The target was an acyl-CoA N-acyltransferase, or possibly one domain of it.

Target sequence: MEVRTERCFIRPFKERDIDDFMVYRNDMDWMKYQGFKGLSKEEYRKELLPDHSLQDGRQLAIVSNKTDAVIGDIFLKQEEDSVFWIGYTIHPSSARQGYAYEAVLGVIEALKSKGATCVKAGVESENAASIQLLKKLDFHYIGFEEDEEVFMLSL

Starting minibinder: RKSVKSPEDIAALRAWFRENIGKFDDENDVILAGGRSVLGPRASFSPDLYRELRAIARQVKRELAAQ

Predicted complex (target, then binder):
Amino acid sequence: MEVRTERCFIRPFKERDIDDFMVYRNDMDWMKYQGFKGLSKEEYRKELLPDHSLQDGRQLAIVSNKTDAVIGDIFLKQEEDSVFWIGYTIHPSSARQGYAYEAVLGVIEALKSKGATCVKAGVESENAASIQLLKKLDFHYIGFEEDEEVFMLSL
Amino acid sequence: RKSVKSPEDIAALRAWFRENIGKFDDENDVILAGGRSVLGPRASFSPDLYRELRAIARQVKRELAAQ
């Protein structure tokens, strides 16, 4: 899957992306409320580079159009034919510049054009920034599941 | 990709967390140690595997706190 927005290119990870990804994914203060962190380079390579199906779940790089640098990542998993889970992380150097909103919205629009009817996101209860972003994207809270607050957007 | 959901893996993870969760200060450290110790080279740490391990670890922690 490849998605272009005004400032971003969302695409599969390449080998050259992994070191930049690790800088923020292994920043334990920055990743306080998120999982999939603190792994070795080889462990990240084993997950990020293979061409995983959306049914298995897949990480995508958010790349700046201007710098060609990785500025974050999106997790995408197909639960059913038309239902998807989404997660995101933005590099701290790119935080608070609307990149998460832009990238997540771009992916949601691409999913809608392919027949998706529902997108879900799970968030730690204490992650107020992520909850506010989901609300700005018009997600609605639907319950607590597997120790996360679950939000949903109907398309 | 391998799920942690086999009954044998779940039982082994629960046993490992019961014995070891109190040895760690950080939840992430216990999740990774449990996955590496029980699953070994079969551990392909994805966001899904991480979430499954975390759910198991948290359930065990709640059970221990209730005793």

All structures and effects on binding described here were computed by a predictive model, not measured in a laboratory.

The first trial, Ser46Gln, was expected to hurt binding. The binder's Ser46, in the loop just before helix 3, lay against the target's Glu47. With glutamine there, the binder could not be placed reliably, so no new contacts could be read. The longer side chain may have been hard to accommodate.

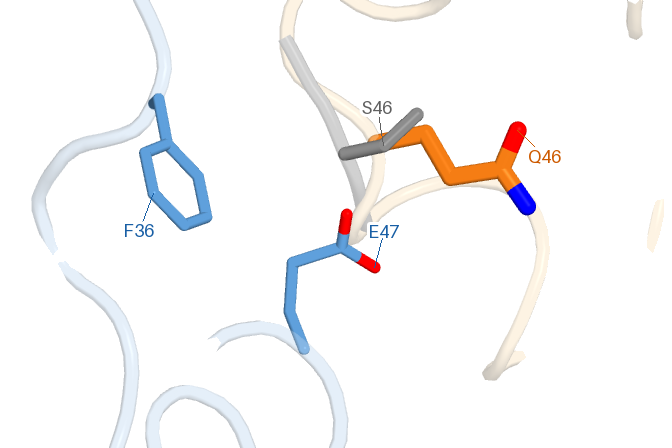
Ser46Gln beside the target's Phe36 and Glu47, with the old side chain in gray, the new one in orange and target residues in blue. The close-ups each come from a single predicted structure, whose polar contacts are dashed; the text follows the consensus of the predictions, so the two can differ.

Trial 2 combined Ala55Tyr and Arg58Ser in helix 3 and was predicted to be very damaging. In the parent, Ala55 grazed the target's Asp147, while Arg58 rested against that residue and formed a salt bridge with Glu124. The variant had no dependable binding position. Removing a positive charge from this acidic patch and adding a bulky ring were both plausible causes.

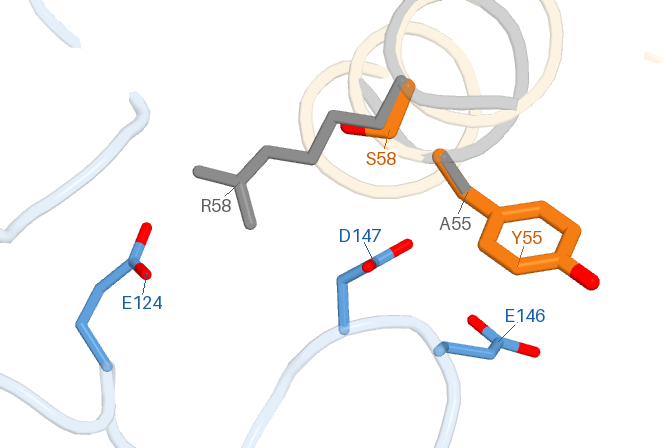
Ala55Tyr and Arg58Ser, overlaid on the parent's pose, near the target's Glu124, Glu146 and Asp147.

Ser44Thr and Pro47Gln, in trial 3, were expected to help greatly. The binder's loop residue Ser44 had only brushed the target's Glu47, whereas threonine, with its extra methyl group, settled against both Lys46 and Glu47. At the start of helix 3, glutamine kept proline's contacts with the target's Phe36 and Phe75 and added a hydrogen bond to Gln59. Its side chain seemed to suit a site that was partly aromatic and partly polar, though neither mutation could be credited alone. Both were carried forward.

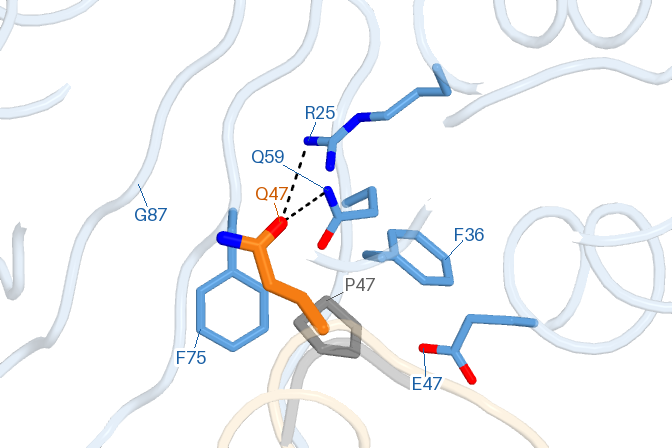
Pro47Gln among the target's Arg25, Phe36, Glu47, Gln59, Phe75 and Gly87.

In trial 4, Ser46Gly was predicted to be damaging. Serine's contact with the target's Glu47 dwindled to faint touches of Glu47 and Phe36. Glycine has no side chain to fill the space, and it may also have loosened the loop.

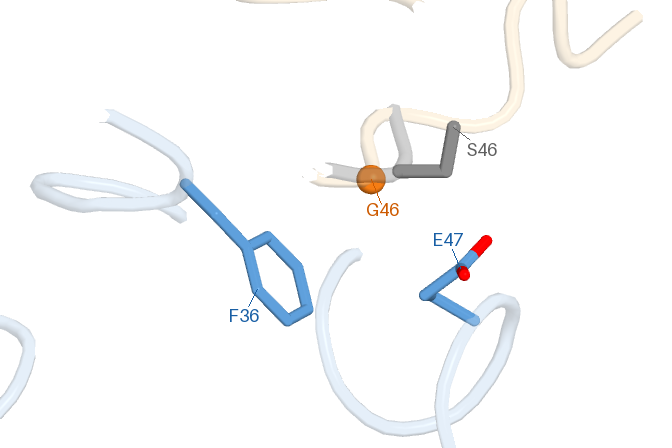
Ser46Gly with the target's Phe36 and Glu47.

Ser46Ile, the fifth trial, was expected to hurt badly. A branched hydrocarbon replaced the small polar group beside the target's Glu47, and the model found no convincing arrangement of the complex. With both larger and smaller residues faring worse, the position appeared to need serine's size, and perhaps its hydroxyl, which often caps the start of a helix.

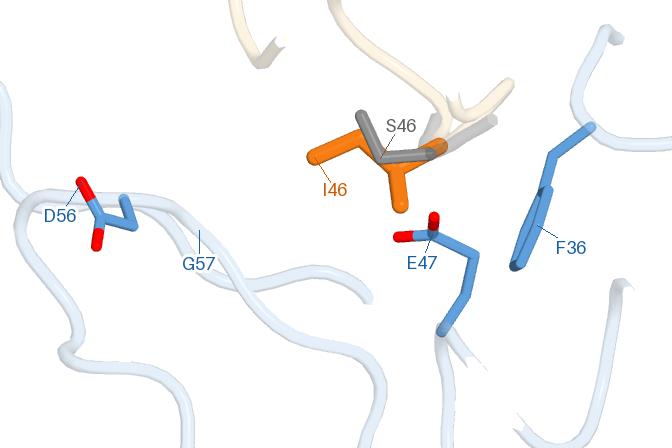
Ser46Ile near the target's Phe36, Glu47, Asp56 and Gly57.

Trial 6 introduced Leu32Phe in helix 2, which was predicted to be highly damaging. The binder's leucine had made a hydrophobic contact with the target's Leu39, and the variant's placement was too uncertain to interpret. Phenylalanine is also hydrophobic, so its larger, rigid ring was the likelier problem.

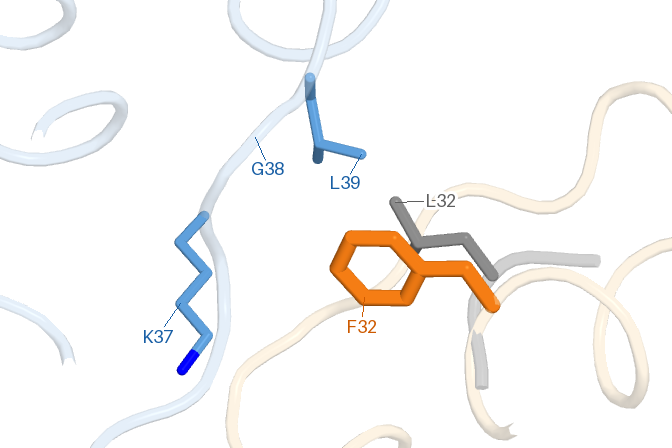
Leu32Phe beside the target's Lys37, Gly38 and Leu39.

The seventh trial paired Gln47Trp with Asp48Asn and was expected to hurt. Tryptophan still met the target's Phe75 but lost glutamine's contact with Phe36 and its hydrogen bond to Gln59. Next along helix 3, asparagine stayed against the target's Lys77 but, being neutral, could not keep aspartate's salt bridge. Either loss could have accounted for the result.

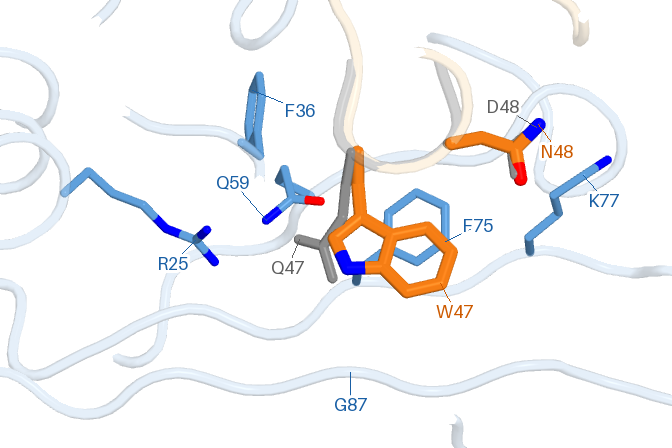
Gln47Trp and Asp48Asn with the target's Arg25, Phe36, Gln59, Phe75, Lys77 and Gly87.

Arg36Lys, in trial 8, was predicted to be tolerated, with essentially no change. Lysine preserved the salt bridge from helix 2 to the target's Glu43, suggesting that either long, positive side chain could serve. The parent kept its arginine.

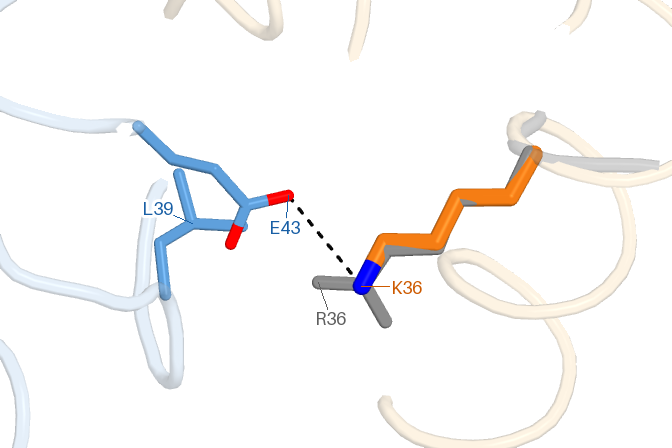
Arg36Lys near the target's Leu39 and Glu43.

For trial 9, Thr44Ser and Gln47Glu together were predicted to be damaging. Serine traded threonine's packing against the target's Lys46 and Glu47 for a hydrogen bond to Glu47. The binder's new glutamate retained the contacts with Phe36, Phe75 and Gln59 and gained a salt bridge to Arg25, but it also sat close to the target's negative Asp73. Elsewhere, the binder's Tyr50 lost touch with Phe36. Repulsion or reduced packing may have outweighed the new salt bridge.

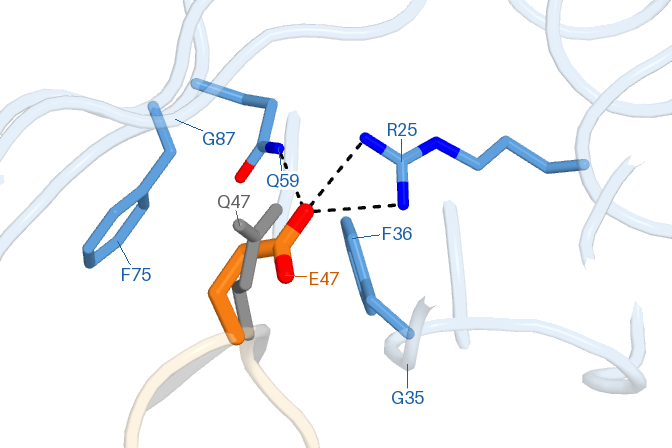
Gln47Glu among the target's Arg25, Gly35, Phe36, Gln59, Phe75 and Gly87.

Trial 10, Ala55Glu, was expected to hurt severely. In the parent, this helix 3 alanine lay against the target's Glu146, and the variant could not be positioned with confidence. A negative charge beside Glu146 and Asp147 was probably repelled. Size may also have mattered, since the earlier variant containing tyrosine here had likewise fared poorly.

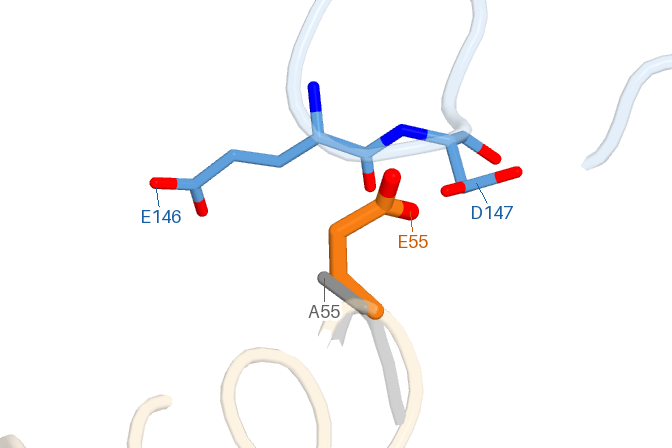
Ala55Glu, overlaid on the parent's pose, beside the target's Glu146 and Asp147.

Val4Asn, in trial 11, was predicted to be advantageous. Neither valine nor asparagine made a consistent target contact from this loop near the binder's N-terminus, but the binder's Arg1 gained a salt bridge with the target's Glu148. The effect may therefore have been indirect, with asparagine letting the end of the chain lie differently. This variant became the parent.

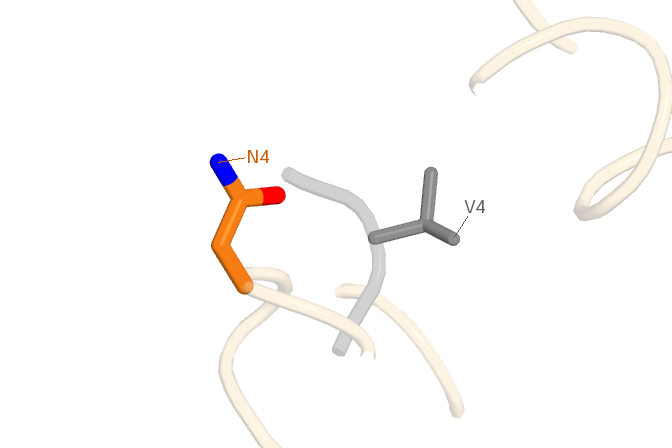
Val4Asn, with the old binder overlaid on the new pose and no target residue near enough to draw.

The twelfth trial, Phe45Leu, was expected to hurt. Leucine still reached the target's Leu39 from the loop before helix 3, but the binder's Leu32 lost its contact with Leu39, and Tyr50 lost its contact with the target's Phe36. The phenylalanine ring may have helped hold the surrounding binder side chains in place.

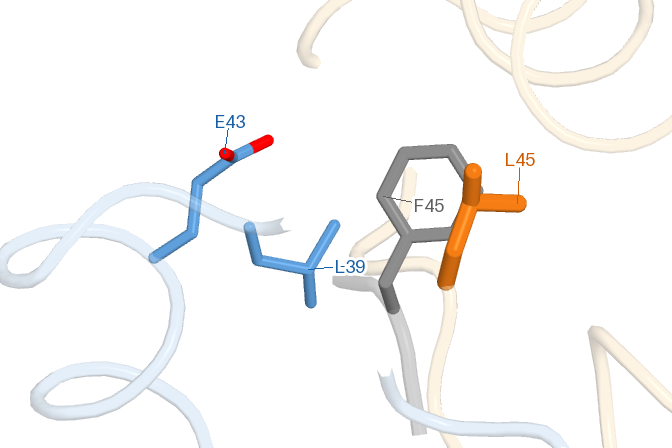
Phe45Leu with the target's Leu39 and Glu43.

Trial 13 brought in Asn28His and Leu49His, a pair expected to help. In helix 2, histidine lay against the target's Met28 and Lys37, as asparagine had. Position 49, in helix 3, had no lasting target contact before or after. Elsewhere, the binder's Asn4 gained a hydrogen bond to the target's Lys77 and Thr44 gained one to Glu47, while Tyr50 parted from Phe36. A subtle shift in fit was possible, but the contacts did not reveal which histidine mattered. Both were kept.

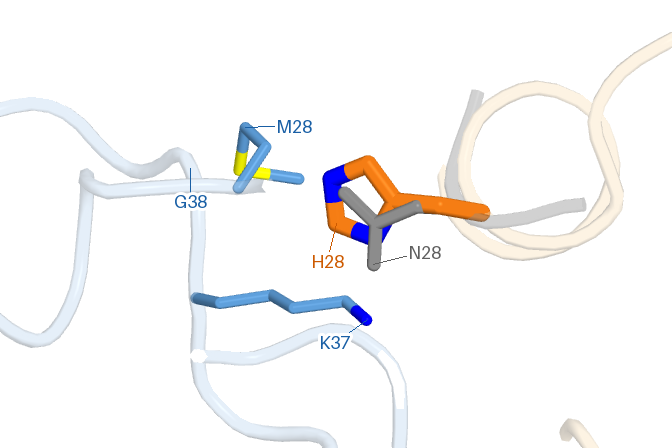
Asn28His near the target's Met28, Lys37 and Gly38.

In trial 14, Phe45Leu with Ser46Gly was predicted to be damaging. Leucine stayed against the target's Leu39 and added a backbone hydrogen bond to Glu47, while glycine, unlike serine, only skimmed Glu47 and Phe36. The new bond apparently did not make up for trimming these neighboring side chains.

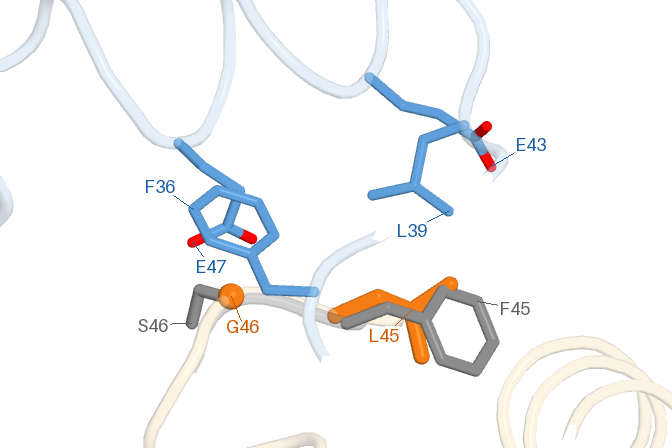
Phe45Leu and Ser46Gly with the target's Phe36, Leu39, Glu43 and Glu47.

Phe45Leu alone, tried on the same parent in trial 15, was expected to hurt considerably. Leucine touched the target's Glu43 as well as Leu39, but the binder's Thr44 lost its hydrogen bond to Glu47. As in trial 12, removing the ring seemed to disturb nearby contacts. The penalty exceeded that in trial 14, perhaps because glycine had allowed the loop to adjust.

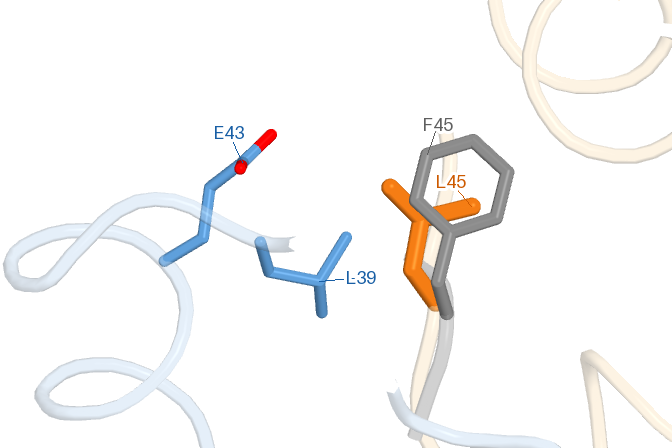
Phe45Leu beside the target's Leu39 and Glu43.

Trial 16, Ser46Asp with Asp48Met, was predicted to be severely damaging. In the parent, Ser46 rested against the target's Glu47 and Asp48 formed a salt bridge with Lys77. The variant yielded no trustworthy pose. Aspartate could have been repelled by Glu47, and methionine had no charge to offer Lys77, but their effects could not be separated.

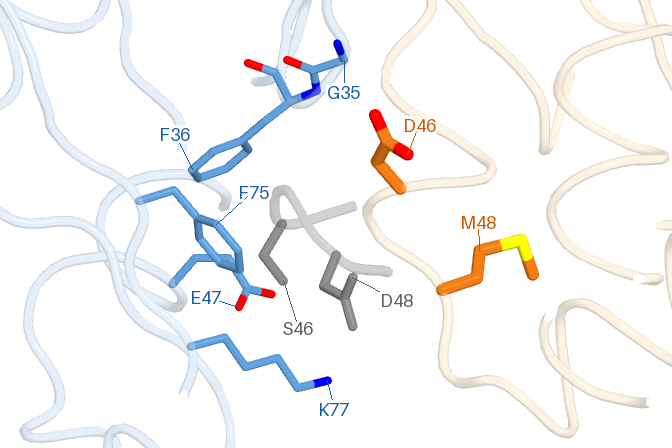
Ser46Asp and Asp48Met, overlaid on the parent's pose, near the target's Gly35, Phe36, Glu47, Phe75 and Lys77.

The best design overall came from trial 13 and carried Val4Asn, Asn28His, Ser44Thr, Pro47Gln and Leu49His. It was predicted to be far better than the starting binder, with a confidently modelled interface.

Final sequence: RKSNKSPEDIAALRAWFRENIGKFDDEHDVILAGGRSVLGPRATFSQDHYRELRAIARQVKRELAAQ

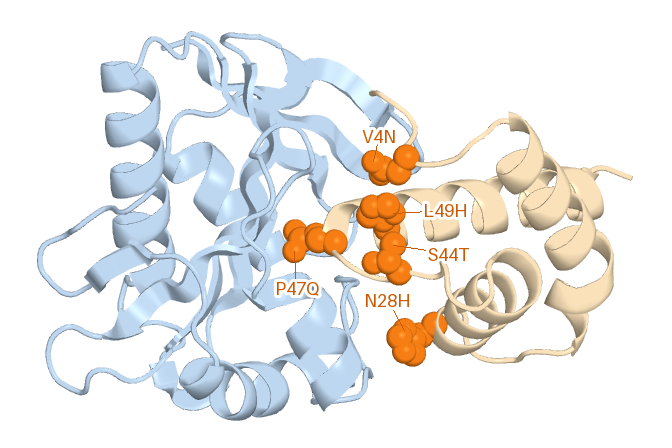
The whole final complex, with the target in pale blue, the binder in pale orange and side chains that differ from the start as orange spheres.

Taken together, the predictions favored a closely fitted loop leading into helix 3. On the binder, that meant Thr44 and a small, polar Ser46 against the target's Glu47, and an aromatic Phe45 against Leu39. The binder's neutral Gln47 lay against Phe36 and Phe75 and, in the final model, hydrogen-bonded to Arg25 and Gln59. Helix 2 supplied Leu32 for the target's Leu39 and His28 for Met28 and Lys37. A polar Asn4 was also favored, and eventually reached the target's Lys77.

Around these contacts, the preferred designs matched charges. The binder's Asp48 paired with the target's Lys77, and either arginine or lysine at position 36 paired with Glu43. The binder's Arg1, Arg51, Arg54, Arg58 and Arg62 met the acidic patch formed by Glu124, Glu146, Asp147 and Glu148, with a small Ala55 among them, although none of these arginines was tested alone.

The predictions argued against replacing the binder's Ser46, shrinking Phe45, enlarging Leu32 or placing an acidic residue at position 55. With less certainty, because these mutations came in pairs, they also disfavored tryptophan or glutamate at 47, tyrosine at 55, and removing the charge from Asp48 or Arg58.